Client: The target is prephenate dehydratase from Blastocatellia, possibly just one domain of it. What is its site like?

Target sequence: MIPRVAIQGIKGSYSEEAAAGFFESEFSLVECSDFDSAFSAITSGDADRLVVPVRNQIVGEISIVTQLIRKFGLKKMSEIVLTIDHVLAAAVGMEFANVRYVSSHVEALRQCSDFFSQFPQIAQITGKDTASCMRAAVRSRRDGRAAIGSRRAAEIYGAEVLCENISNAKENHTTFHLLSSNTN

Starting minibinder, 89 residues: MKTQFELAEEKRKLLEQYGADPQDSDSELATLGGKIYVYVSFFDEDTGEEVSVLVPYEDAYELLESGKVKNLDELVELQKKKYFEEKKQ

Predicted starting complex, target first:
């Protein structure tokens, strides 16, 4: 039986990466647009497990998530800590010297501000999330377009990594919990 | 008080009445050199490549607010027209 694992985010997100870290075997991803939807998926039985971030080293406790865990009395099954390492990536064949536009989630862009200070000619485009920006950069093949996200997202969507470890902080860790309902 | 990103989000929300969609993977806005732009792209059929143009936010908003362009789609068409006119030089 293939477990249905809910997350807030899409394939290639850090939440999906965390889910992949909990399950050695195949799992089915239930992609939710927000945390309320993700928690509804597990409480309604549309998902068997829920993976959510609970704490980030830079931001601290993710209050909306910890409040929802308490509200629904969800059971912690396990935890994993991911190092959040941002890469700059683009469609295969793009050279870094030609990068003019970089898209990502606002928080990812903020976490790479030192990198952008070195390249004031690069325009920063705020996008919905890191994974969708990575997908868009590869699919569009726009002249000078790149995205910031995880190395996993770059691999999933077939992007070429142009720069690694471009985050301001050398260490940025997020703790994820694997959760189940109390009845399971 | 407000960060550059927070100010950009306020400006993006003002564009929703002109067709900005918060569910798109890309925002209609970009920041470059501390300034905010409307990010416009379109296809160049001659080269087979997409073209990106940064329009200063205030210029784009004035065109929309005045009614010279009705929405963001018309803004894109205007920039595409300007691009091809300049290319013929």

Consultant: The site has a strand available for backbone pairing, with a tyrosine and several positively charged residues nearby. All structures and outcomes here are computed, and none has been confirmed by experiment.

The binder's first strand lies along target Q124 to T126, while its second and third strands meet target Y101 and R142. F5, on the binder's first helix, rests against target V106, L109 and R110. Each round alters the best binder so far, called the template, and is judged against it.

Client: What does L to G at position 29 do?

Consultant: It is predicted to be very harmful. This first-strand leucine only grazes target Q124, I125 and T126. Glycine gains a backbone hydrogen bond with T126, but the binder shifts, and its S25, D26 and S27 lose their links to target K128, R145 and T126, respectively. Glycine's flexibility may unsettle the strand.

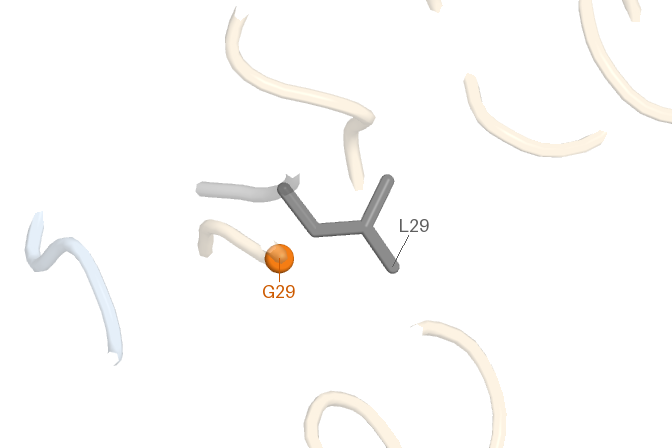
L to G at position 29, with the old side chain gray and the new one orange; target residues, blue in close-ups, are too distant to appear here. Dashes in these pictures mark polar contacts in a single prediction; a bond that most other predictions lack is treated as absent in the text.

Client: And L to K at position 54, in the third strand?

Consultant: That design is much less likely to bind, by the model. Leucine lies against target Y101, whereas with lysine no reliable placement of the binder emerges. A charged side chain is probably a poor replacement for nonpolar cover on that ring.

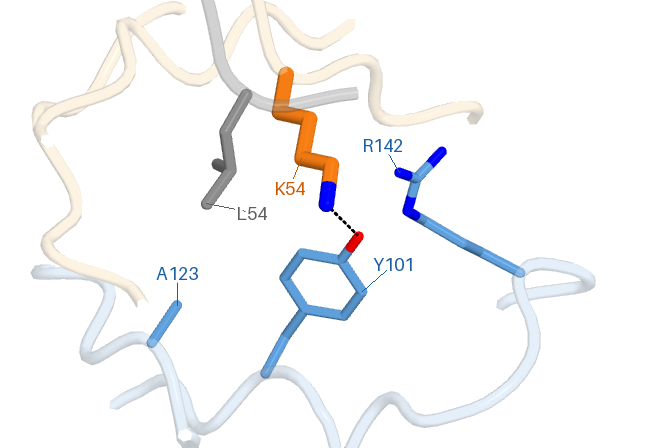
L to K at position 54, with target Y101, A123 and R142.

Client: What about L to Q at position 29?

Consultant: It is expected to reduce affinity. Like glycine, glutamine gains a backbone bond with target T126, but binder F5 loses target L109, and binder S25 and D26 lose their bonds to target K128 and R145. Since leucine makes so little direct contact, its value may lie in supporting the binder's own shape.

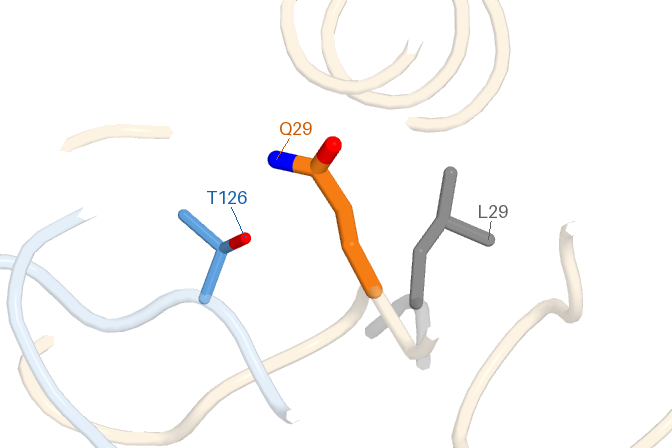
L to Q at position 29, beside target T126.

Client: How does L to P at position 32 fare?

Consultant: Binding is predicted to be far weaker. This first-strand leucine nestles against target Q121, I122 and A123, and the proline variant has no dependable bound arrangement. Proline lacks a backbone NH and restricts the chain, so it may distort the strand right beside binder T31, which pairs with target Q124.

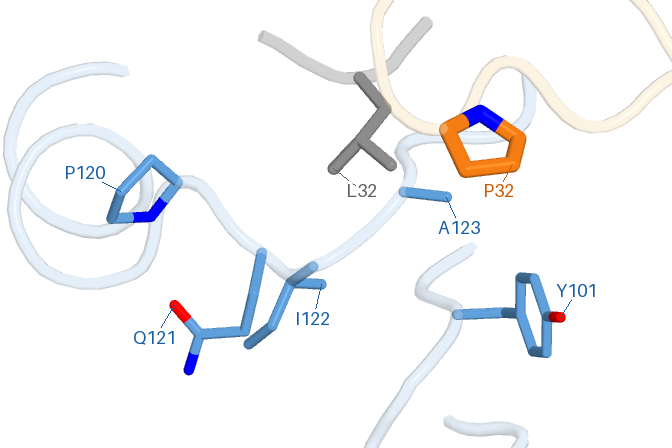
L to P at position 32, with target Y101 and P120 to A123.

Client: Suppose S to I at position 27 comes with A to R at position 30?

Consultant: Together they are predicted to be very harmful. In the template, the loop residue S27 touches target T126 and shares a backbone bond with it, while A30 on the first strand just brushes target A123 to I125. The variant cannot be placed with confidence, and the blame cannot be assigned to either substitution.

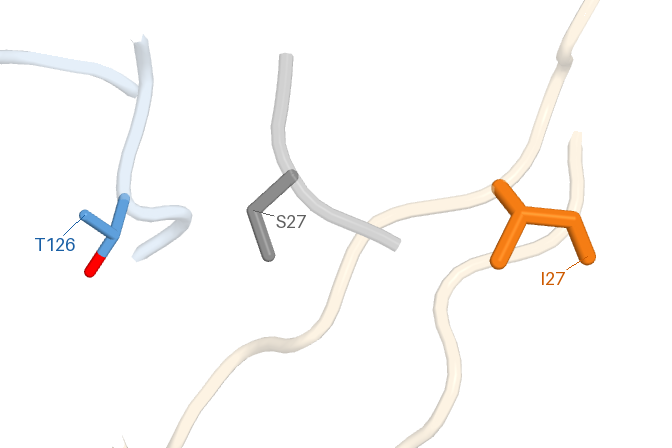
S to I at position 27 near target T126, with the variant laid onto the earlier design's pose.

Client: What happens with Q to Y at position 23, in a loop?

Consultant: This design is predicted to bind more tightly, and it becomes the template. Glutamine's hydrogen bond to target K128 gives way to tyrosine packing, plausibly because a ring suits the lysine's long hydrocarbon stem. Binder E28 also gains contact with target I125 and a salt bridge to R145. Binder S25 and S27 lose their backbone bonds and D26 its bridge to R145, so those links appear dispensable.

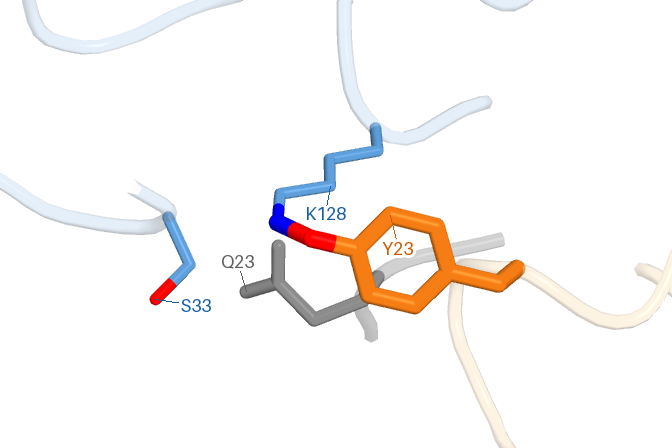
Q to Y at position 23 near target S33 and K128, with the old binder laid onto the new pose.

Client: And S to E at position 41, in the second strand?

Consultant: Expected affinity drops sharply. Serine hardly reaches target R142 in this template, while glutamate forms a salt bridge with target R145. The contacts do not explain the drop, but they show that an added charge pair guarantees nothing.

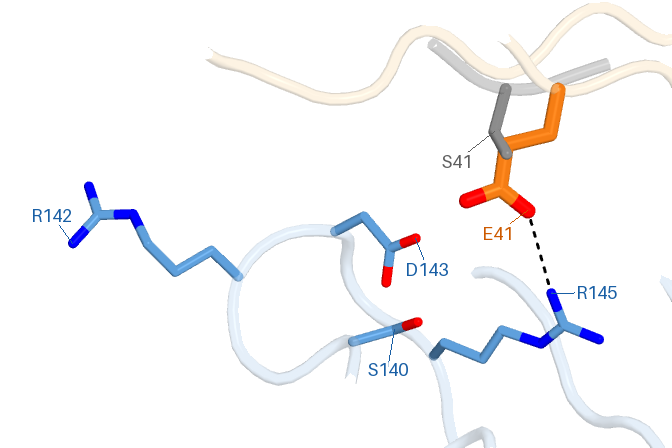
S to E at position 41, with target S140, R142, D143 and R145.

Client: What comes of S to Y at position 25?

Consultant: It is predicted to be harmless but no real help, so serine stays. This loop position trades a hydrogen bond to target R142 for packing against target G127 and K128, apparently an even exchange.

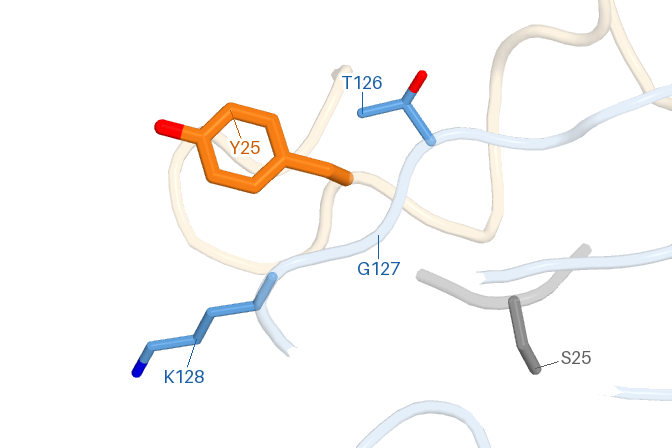
S to Y at position 25 near target T126, G127 and K128, with the old binder laid onto the new pose.

Client: How about A to N at position 30?

Consultant: By the model, binding becomes much less likely. Alanine now sits against target I125, and asparagine leaves the binder without a convincing position. A larger, polar group may not fit where the two strands meet.

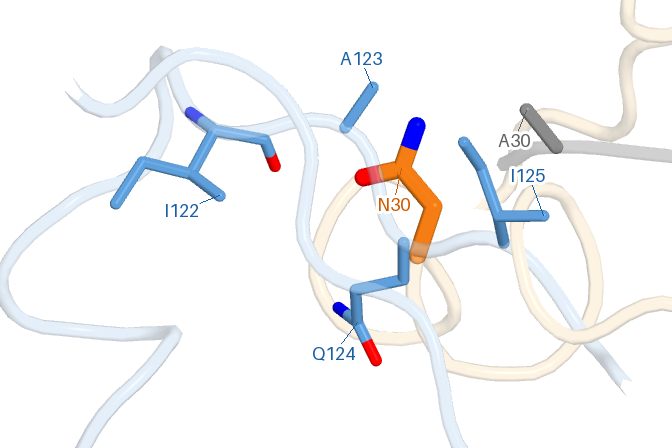
A to N at position 30 near target I122 to I125, with the variant laid onto the earlier design's pose.

Client: What does Y to W at position 23 give?

Consultant: Predicted binding is about the same, and the template keeps tyrosine. Both rings lean on target K128, which suggests that either aromatic face serves and extra size adds little.

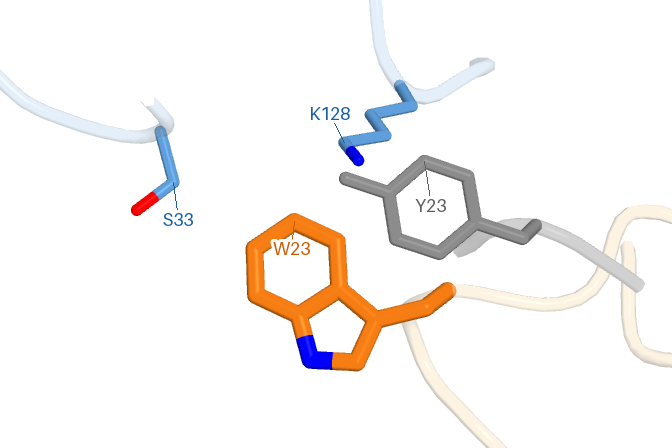
Y to W at position 23, with target S33 and K128.

Client: And S to M at position 52, in the third strand?

Consultant: That substitution is predicted to be very harmful. Serine fits against target Y101, but with methionine the complex is uncertain. There may be too little room for a long side chain.

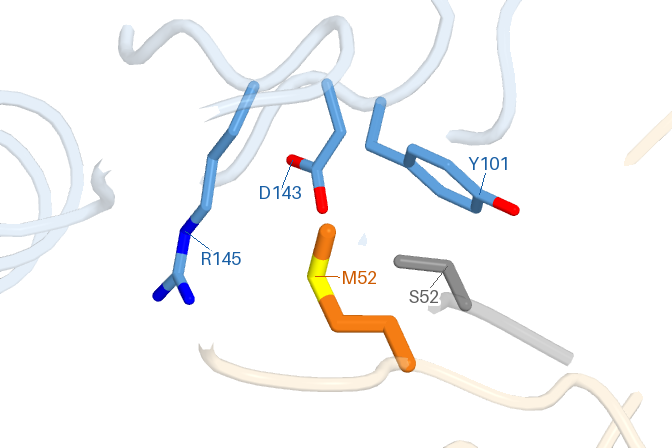
S to M at position 52, with target Y101, D143 and R145.

Client: What about L to T at position 54?

Consultant: The variant is predicted to bind far more weakly. Leucine covers target Y101, and threonine, like lysine, yields no trustworthy arrangement. Threonine is uncharged, so the shared problem is probably the loss of leucine's nonpolar shape.

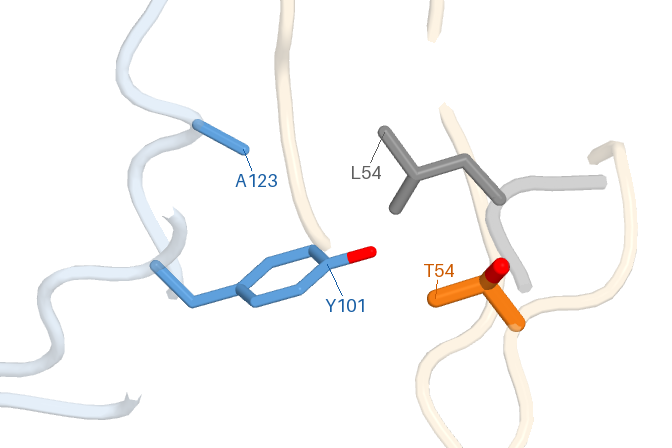
L to T at position 54, with target Y101 and A123.

Client: How does Y to F at position 39, in the second strand, turn out?

Consultant: It is expected to reduce affinity. The ring still meets target Y101 and I125, but touches R145 in place of R142. Binder L29 gains a hydrogen bond to target T126, while binder E28 loses its salt bridge to R145. The tyrosine hydroxyl may help organize this polar corner.

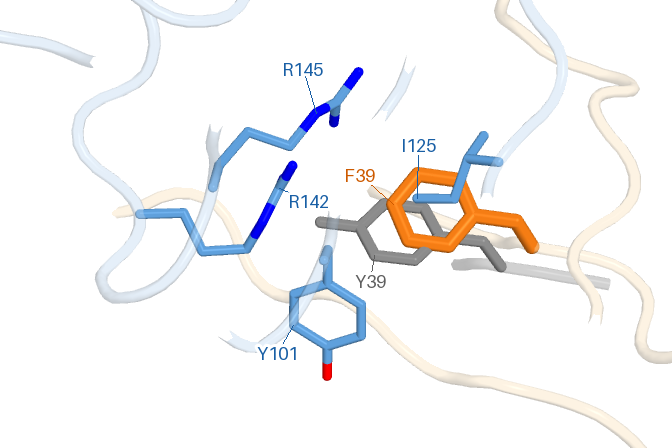
Y to F at position 39, with target Y101, I125, R142 and R145.

Client: And A to E at position 30?

Consultant: The model makes this design much less likely to bind. Where alanine rests on target I125, glutamate gives no credible complex. Together with the asparagine result, this suggests a snug spot unsuited to larger polar groups.

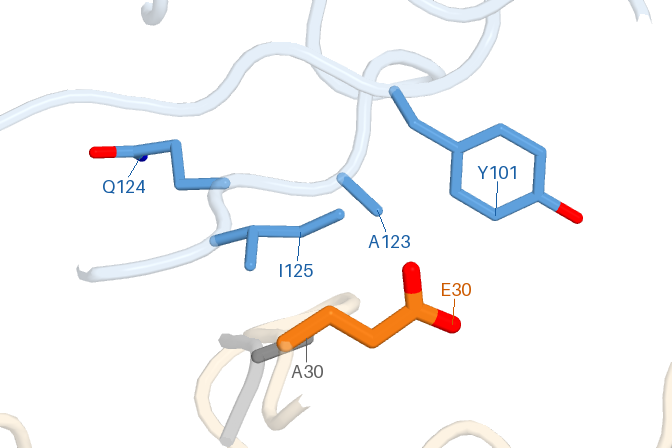
A to E at position 30, with target Y101 and A123 to I125.

Client: What follows from E to D at position 50, in the third strand?

Consultant: It is expected to enhance affinity, and it joins the template. Glutamate contacts target R142 and forms a salt bridge with it. Aspartate instead engages target R141 through packing, a salt bridge and hydrogen bonds to its backbone. Binder E49 takes up contact with R142, and binder Y39 gains a hydrogen bond to target D143. The shorter side chain may let the backbones approach, outweighing its closeness to the like charge of D143.

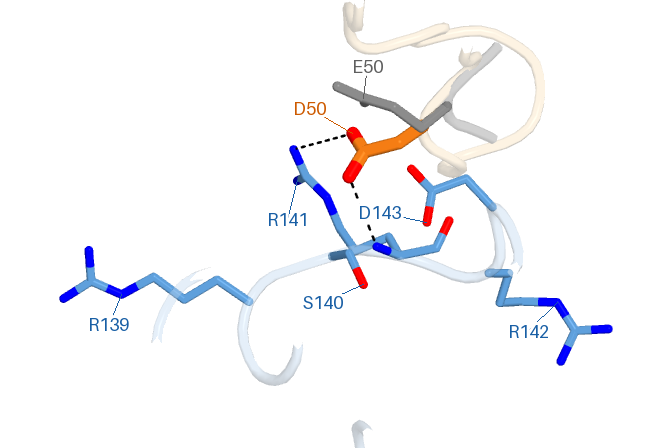
E to D at position 50, with target R139 to D143.

Client: What if L to Y at position 29 accompanies L to Y at position 54?

Consultant: The pair is predicted to be very harmful. In this template, L29 shares a backbone bond with target T126 and L54 lies on target Y101. With two tyrosines, no reliable placement remains. The rings may be too bulky, though this round cannot separate their effects.

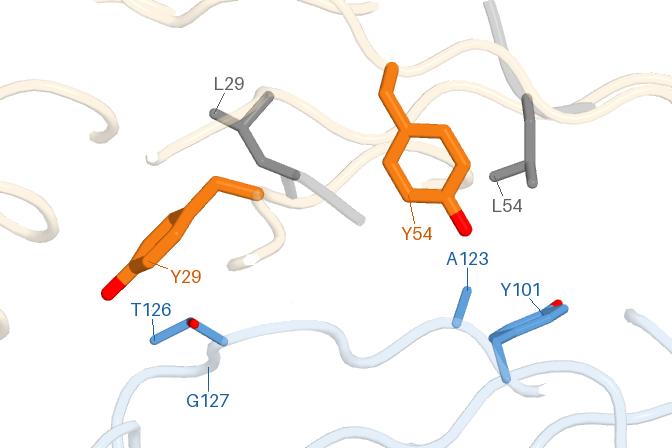
L to Y at positions 29 and 54, with target Y101, A123, T126 and G127.

Client: And D to N at position 26 with T to I at position 31?

Consultant: They are predicted to be helpful, and both are kept. Loop position 26 has no lasting target contact before or after, and first-strand position 31 retains its backbone bond with target Q124, so the contacts leave the gain unexplained. Neither substitution can be credited alone.

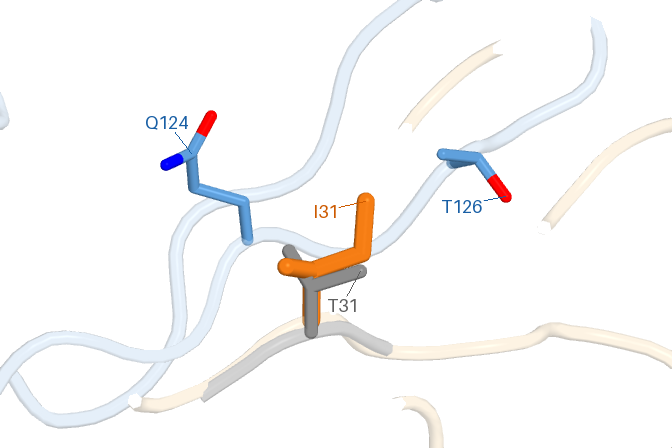
T to I at position 31, with target Q124 and T126.

Client: Which design is best overall?

Consultant: The one carrying Y23, N26, I31 and D50. It is predicted to bind far more tightly than the start, with a confidently modelled interface.

Final sequence: MKTQFELAEEKRKLLEQYGADPYDSNSELAILGGKIYVYVSFFDEDTGEDVSVLVPYEDAYELLESGKVKNLDELVELQKKKYFEEKKQ

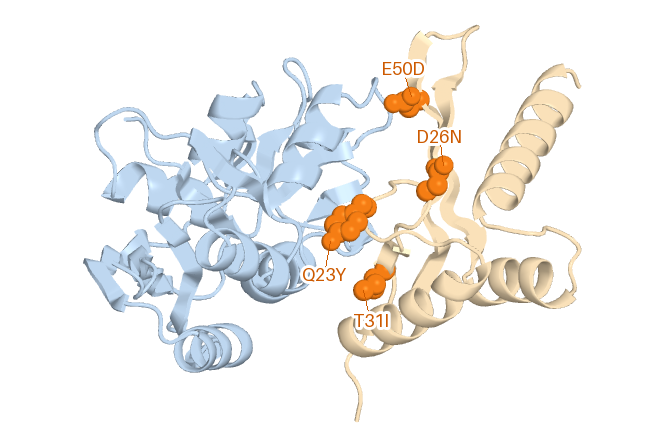
The whole final complex, with the target pale blue, the binder pale orange and side chains that differ from the start as orange spheres.

Client: So what does this target want from a binder?

Consultant: The predictions favor a strand whose backbone pairs with target T126 and Q124 through binder positions 29 and 31, with leucine at 29 and 32 and a small alanine at 30. Around target Y101, they favor binder Y39 with its hydroxyl, a small S52 and a nonpolar L54. On the flanks, they favor an aromatic ring at 23 against target K128 and a short acid at 50 beside target R141. Binder F5 keeps its contact with the target helix, though no round varies it.

They argue against glycine or glutamine at 29, proline at 32, larger polar residues at 30, glutamate at 41, methionine at 52, and lysine or threonine at 54.